Q: The target is serine acetyltransferase from Paeniclostridium sordellii.

Target sequence: MKIWKDLKRIEGEKSNILTLIDNMLFNTGFQAVLLYRISNWAYNLKIPILPRAINWYSRFLTSSDISYAAHIEEGLLIIHGMGVVIGANVKMGKNVKLLNDCTLGNRLGDNENRNDGQPEVGSNVVIGVGSRLLGPIKIGDNAKIGANSVVLVDVPSGCTAVGSPARIINKNKLENN

Starting minibinder sequence: SELMKVWEGMKLAEYYYGSSENYLGDARWYRELAREVDEDDGAELRRMAREAQATAERRRVQFFAAVAFVEEQARKL

Computed backbone of the complex, before any changes:
Amino acid sequence: MKIWKDLKRIEGEKSNILTLIDNMLFNTGFQAVLLYRISNWAYNLKIPILPRAINWYSRFLTSSDISYAAHIEEGLLIIHGMGVVIGANVKMGKNVKLLNDCTLGNRLGDNENRNDGQPEVGSNVVIGVGSRLLGPIKIGDNAKIGANSVVLVDVPSGCTAVGSPARIINKNKLENN
Amino acid sequence: SELMKVWEGMKLAEYYYGSSENYLGDARWYRELAREVDEDDGAELRRMAREAQATAERRRVQFFAAVAFVEEQARKL
């Protein structure tokens, strides 16, 4: 189950039923992830109303809005998980790390385009506090997004993007040293 | 209600504390990255680190203010 992989991102080898219960009760970031997974399960079963009700409850409890229609693989880690927004049809690979106040969604002028307006994020990506990933962009595996960045372009695998608007930072060598 | 104000204040304190910690982490990351790039990019990253640090400090002040608010409201219970 994906939720056990999510717990392992937090607890590692200490993952068991007791640490699961502890994080369900006291870890806001894990609460947001868990409620997303339950809402997505209900959504895929086509249960009416329930996905929306769980999402509403999650917004109240966690102050984060993770759409039940997002496609998020296992191992999602949200550090101090308040203020996170993840839109419908956003795709995220395995072991993504988010910090508080991150937004992944479409651009203002491309609202509600469910088939081509949303970010696709690879695996092992780290998304810094307050970052905005907007529109039909692709973030490669192992990329890192700096704090408060506004990412409107693709970020290649293993690359780092920073700034508002974000640009790719070349960190290969200290060539001027 | 008094109890509701305590709960809301505790949620704000949690938010400010976590936000402060995350900004401090990103400030450190920017400083580390600045050592791995050319001087022009390094200077920009050090500026971003200072901005992240300043935000973290503001969040820390907001955290202590939220804690003080919670303590005042809890005393009324």
């Amino acid at each position: 189950m994906k939720i056990w992989k999510d717990l392992k991102r937090i607890e590692g080898e200490k993952s068991n039923i007791l640490t699961l219960i502890d994080n369900m009760l006291f870890n806001t970031g894990f609460q947001a992830v868990l409620l997303y997974r339950i809402s997505n399960w209900a959504y895929n079963l086509k249960i009416p109303i329930l996905p929306r009700a769980i999402n509403w409850y999650s917004r109240f409890l966690t102050s984060s809005d993770i759409s039940y229609a997002a496609h998020i693989e296992e191992g999602l880690l949200i550090i101090h998980g308040m203020g996170v927004v993840i839109g419908a049809n956003v795709k995220m690979g395995k072991n993504v790390k988010l910090l508080n106040d991150c937004t992944l969604g479409n651009r203002l002028g491309d609202n509600e385009n469910r088939n081509d307006g949303q970010p696709e994020v690879g695996s092992n990506v780290v998304i810094g506090v307050g970052s905005r990933l907007l529109g039909p962009i692709k973030i490669g595996d192992n990329a890192k997004i700096g704090a408060n960045s506004v990412v409107l372009v693709d970020v290649p695998s293993g690359c780092t993007a920073v700034g508002s608007p974000a640009r790719i930072i070349n960190k290969n060598k200290l060539e001027n040293n | 209600s008094e109890l509701m104000k305590v709960w809301e204040g505790m949620k704000l304190a949690e938010y400010y504390y976590g936000s402060s910690e995350n900004y401090l982490g990103d400030a450190r990351w920017y400083r580390e990255l600045a050592r791995e790039v050319d001087e022009d990019d390094g200077a920009e990253l050090r500026r971003m680190a200072r901005e992240a640090q300043a935000t973290a400090e503001r969040r820390r002040v907001q955290f202590f203010a939220a804690v003080a608010f919670v303590e005042e409201q809890a005393r009324k219970l």

A: Every structure and binding effect described here is predicted by computation, not measured.

Q: What does Y30L do? In the binder's first helix, Y30 lies against target G146, A147 and V162 and hydrogen-bonds to the A147 backbone.

A: The change is predicted to be harmless, but the parent sequence stays. Leucine only grazes target V162, so tyrosine's hydrogen bond seems dispensable.

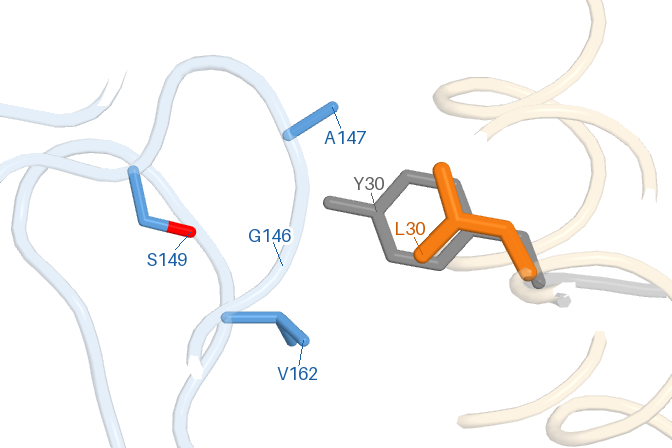
Y30L near target G146, A147 and V162, with the old side chain gray, the new one orange and target residues blue. Only one of the repeated predictions is pictured each time, with dashes for its possible hydrogen bonds; some don't hold up in repeat predictions, and the text doesn't count them.

Q: In the second helix, binder E44 forms a salt bridge with target R167. What about E44R?

A: Predicted affinity is lower. The new arginine puts a positive charge near target R167, probably turning attraction into repulsion.

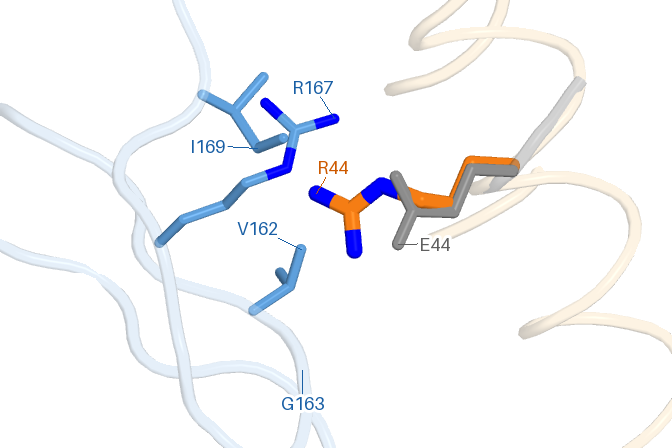
E44R with target R167 and I169.

Q: And R35E? This first-helix arginine has no lasting contact with the target.

A: It ranks level with the parent sequence. Glutamate finds no steady partner either, which may be why reversing this charge matters little.

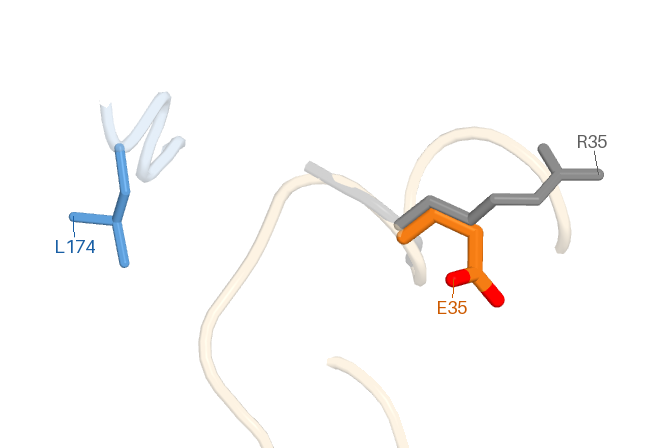
R35E with target L174.

Q: Binder M48, in the second helix, rests on target V162. How does M48F fare?

A: This variant is predicted to bind more tightly and becomes the parent sequence. Phenylalanine keeps the contact with target V162 and also reaches G163. Glycine has no side chain, so a flat ring can plausibly settle against the backbone there and bury more surface.

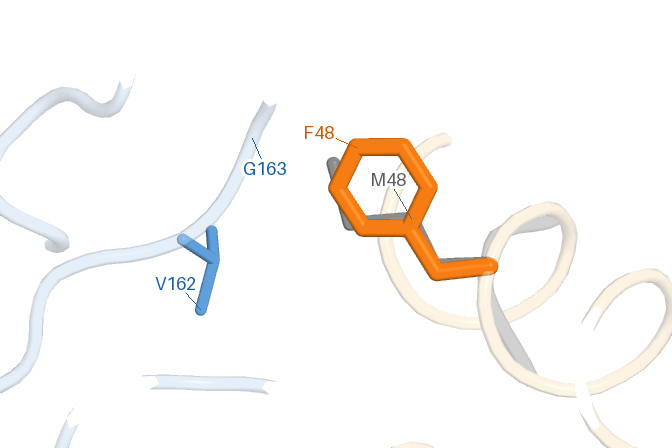
M48F with target V162 and G163.

Q: Y15, in the binder's first helix, touches target M82 and D101 and hydrogen-bonds to the latter. What happens with Y15E?

A: The change is computed to be unfavorable. Glutamate still touches target M82, but the hydrogen bond is gone and its negative charge sits near D101. Repulsion is the likely cost.

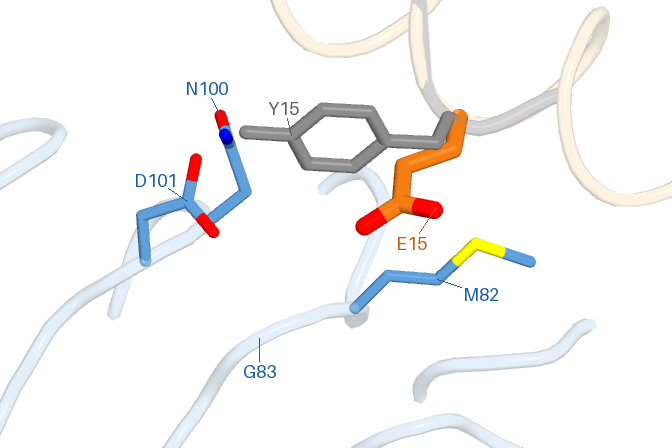
Y15E with target M82 and D101.

Q: What about Y30H, at the binder tyrosine that covers target G146, A147 and V162?

A: It ranks lower. Histidine retains only target V162. Nearby, binder D26 shifts its hydrogen bond from the target's V129 backbone to A147, and binder S19 loses its bond to target N100. Leucine also gave up tyrosine's contacts, without penalty, so these shifts or histidine's greater polarity may be responsible.

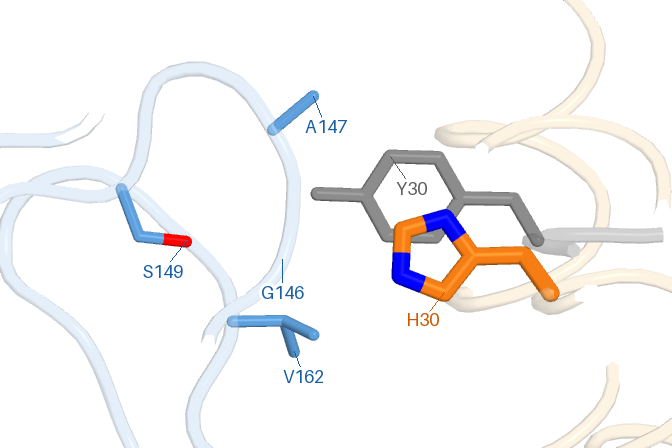
Y30H with target G146, A147 and V162.

Q: Binder E14, in the first helix, hydrogen-bonds to target T28 and leans on M82. How does E14P compare?

A: Weaker binding is predicted. Proline holds neither contact, and binder K11 trades its bond to the target's L61 backbone for bonds to F60 and S63. Proline also disrupts a helix's backbone hydrogen bonding, so distortion may matter as much as the missing glutamate.

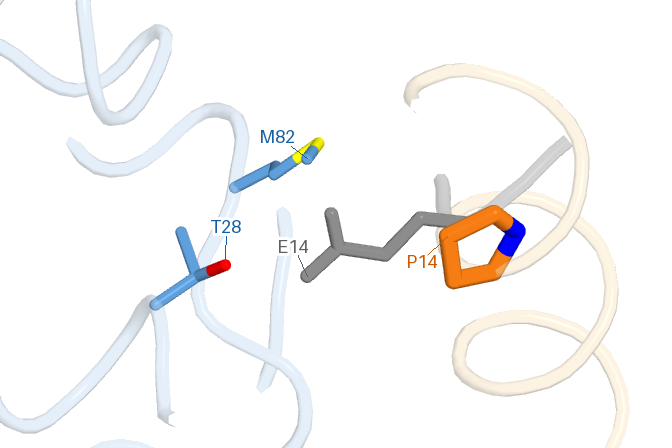
E14P with target T28 and M82.

Q: D26, in the binder's first helix, sits against target V129 and A147 and hydrogen-bonds to the V129 backbone. What does D26N do?

A: Predicted affinity is about the same. The similarly sized asparagine touches both target residues and bonds to the A147 backbone instead. Removing the charge alone appears to gain nothing.

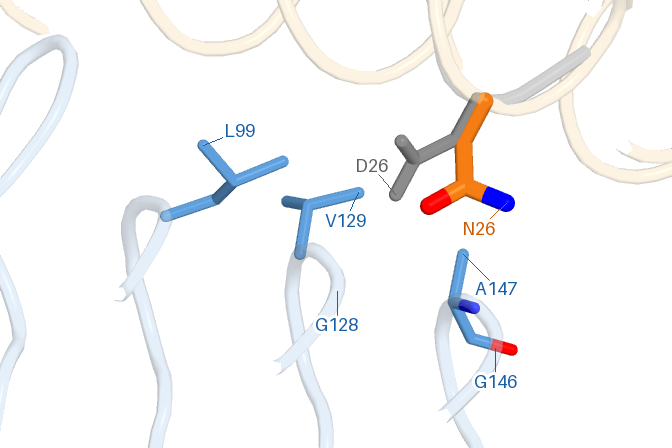
D26N with target V129 and A147.

Q: And D26S, replacing that same aspartate?

A: This is computed to be favorable, and the variant becomes the parent sequence, carrying M48F with it. Serine only brushes target V129 and A147. Elsewhere, the binder's V37 backbone gains a hydrogen bond to target N172, while binder S19 loses its bond to N100. Since asparagine made no difference, a smaller side chain may let the helix seat better, though the contacts leave this uncertain.

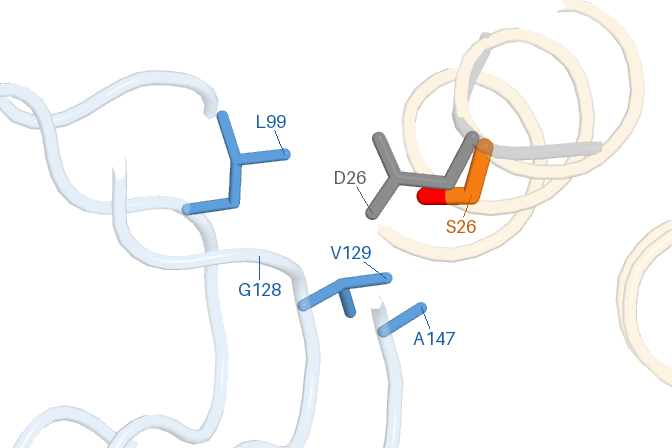
D26S with target V129 and A147.

Q: Binder D41, in the second helix, also forms a salt bridge with target R167. What is the effect of D41A?

A: It is predicted to be harmless. Alanine hardly reaches target R167, but binder E44 remains available to pair with it, which may cover the loss.

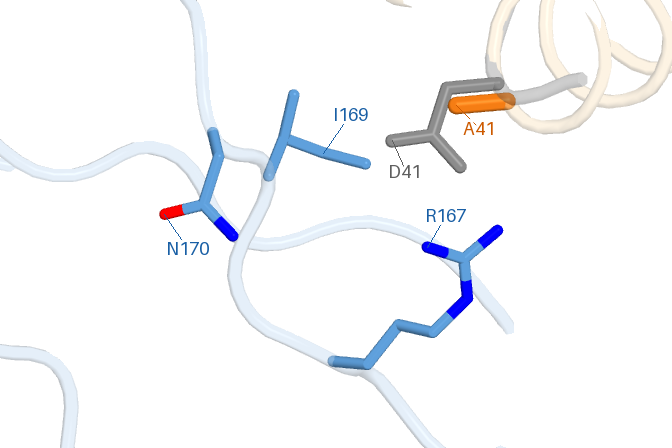
D41A with target R167 and I169.

Q: L33, in the binder's first helix, lightly touches target T160, V162 and K171. What about L33D?

A: The variant ranks lower. Aspartate forms salt bridges with target K144 and K171, but binder W29 loses contact with target V162, and the binder's E36 and V37 backbones lose their hydrogen bonds to target N172. Exposed salt bridges are often worth little, and these apparently cannot offset the disturbance around them.

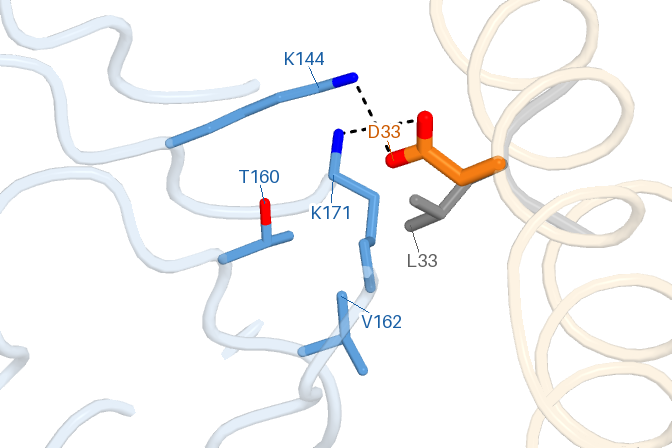
L33D with target K144, T160, V162 and K171.

Q: What if E44T replaces the binder glutamate paired with target R167?

A: Predicted affinity barely moves. Threonine makes only glancing contact with target R167, so this salt bridge looks expendable with binder D41 present. That suggests the earlier arginine's penalty came from repulsion.

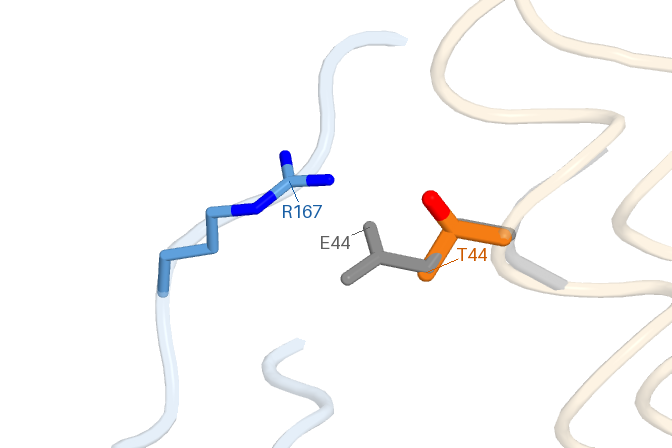
E44T with target R167.

Q: And E44D, shortening the same side chain?

A: It ranks alongside the parent sequence. Aspartate preserves the salt bridge with target R167, whose flexible side chain can presumably accommodate either length.

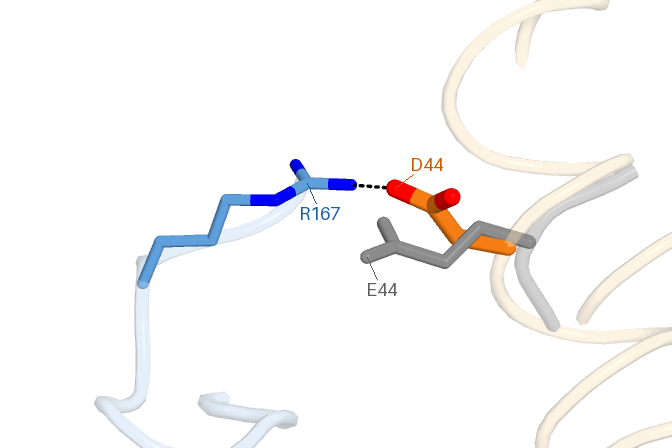
E44D with target R167.

Q: In the parent sequence, first-helix Y17 just skims target H80. How does Y17V do?

A: The change is computed to be neutral. Valine has no steady target contact, while binder E21 now hydrogen-bonds to target H80. Binder S19 regains its bond to target N100 and binder V37 loses its bond to N172, so the shifts may balance.

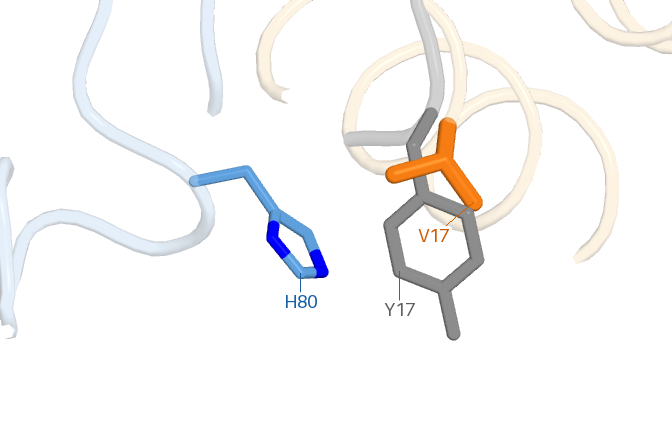
Y17V with target H80.

Q: Binder W7, early in the first helix, lies against target F60. What does W7V do?

A: It is predicted to be harmless. Valine no longer holds on to target F60, suggesting that this aromatic contact contributes little.

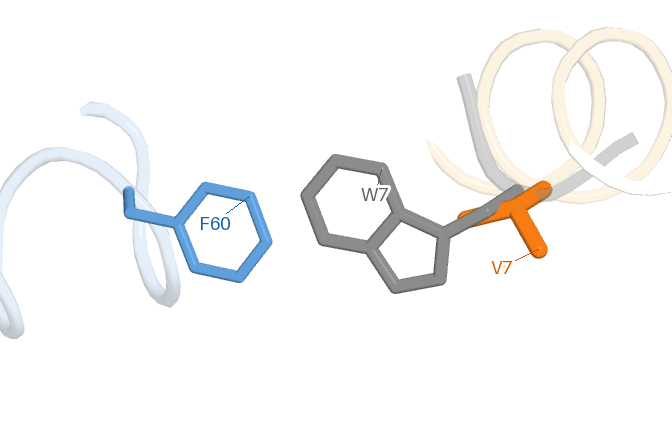
W7V with target F60.

Q: What about Y17L, at the binder tyrosine bordering target H80?

A: The ranking is essentially unchanged. Like valine, leucine makes no lasting target contact, and binder E21 again bonds to target H80, perhaps standing in for the tyrosine.

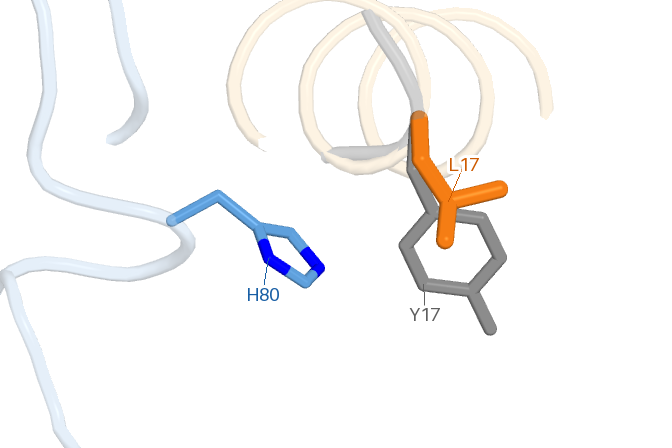
Y17L with target H80.

Q: And Y15R, at the binder tyrosine that touches target M82 and bonds to D101?

A: Predicted affinity is similar to the parent sequence's. Arginine keeps contact with target M82 and forms a salt bridge with D101. Tyrosine and arginine can both donate a hydrogen bond to that aspartate, which may explain why they outrank glutamate.

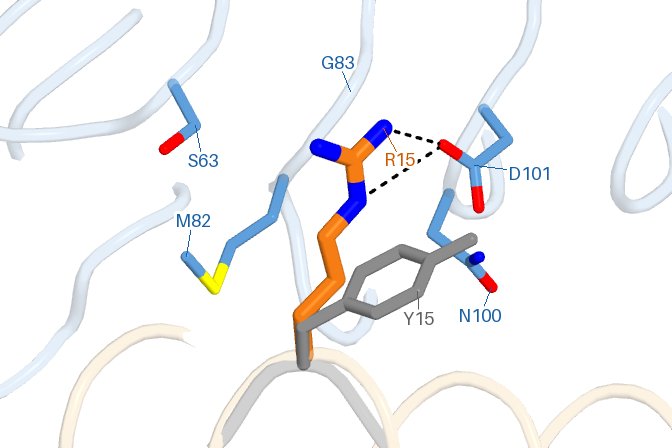
Y15R with target M82 and D101.

Q: Which design ranks highest overall?

A: The one carrying M48F and D26S. It ranks far higher than the starting design, and its interface is predicted with confidence.

Final sequence: SELMKVWEGMKLAEYYYGSSENYLGSARWYRELAREVDEDDGAELRRFAREAQATAERRRVQFFAAVAFVEEQARKL

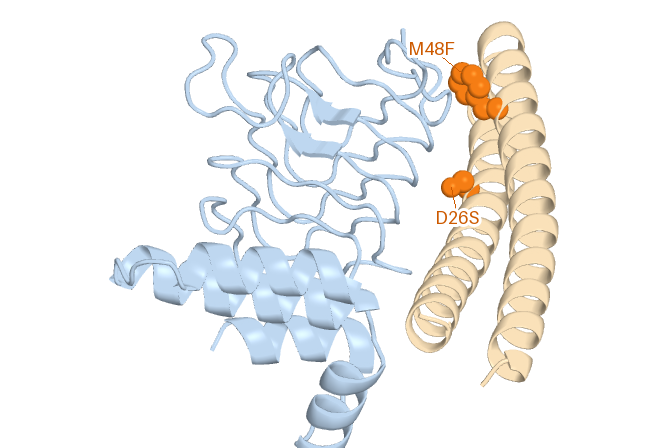
The final complex, with the target pale blue, the binder pale orange and the changed side chains as orange spheres.

Q: What does this target want from a binder?

A: The predictions favor an aromatic ring at binder position 48, over target V162 and G163, and a small serine at 26, beside target V129 and A147. They favor tyrosine or leucine over histidine at 30, and a hydrogen-bond donor such as tyrosine or arginine at 15, facing target D101. Glutamate at 14 suits target T28 and M82, though only proline is compared with it.

Much of the modelled interface rests on binder residues that are never varied, so their importance is inferred from contacts. Polar N22 and Y23 hydrogen-bond to target N100 and N148 respectively, and K11 to the target's L61 backbone. Bulky, hydrophobic W29 and L45 cover target V162.

Binder positions 7, 17 and 35 tolerate the changes tried, and either acid at 41 or 44 can go singly. The predictions disfavor a positive charge facing target R167, a negative one facing target D101, proline at binder position 14, and aspartate at 33, even though it makes new salt bridges.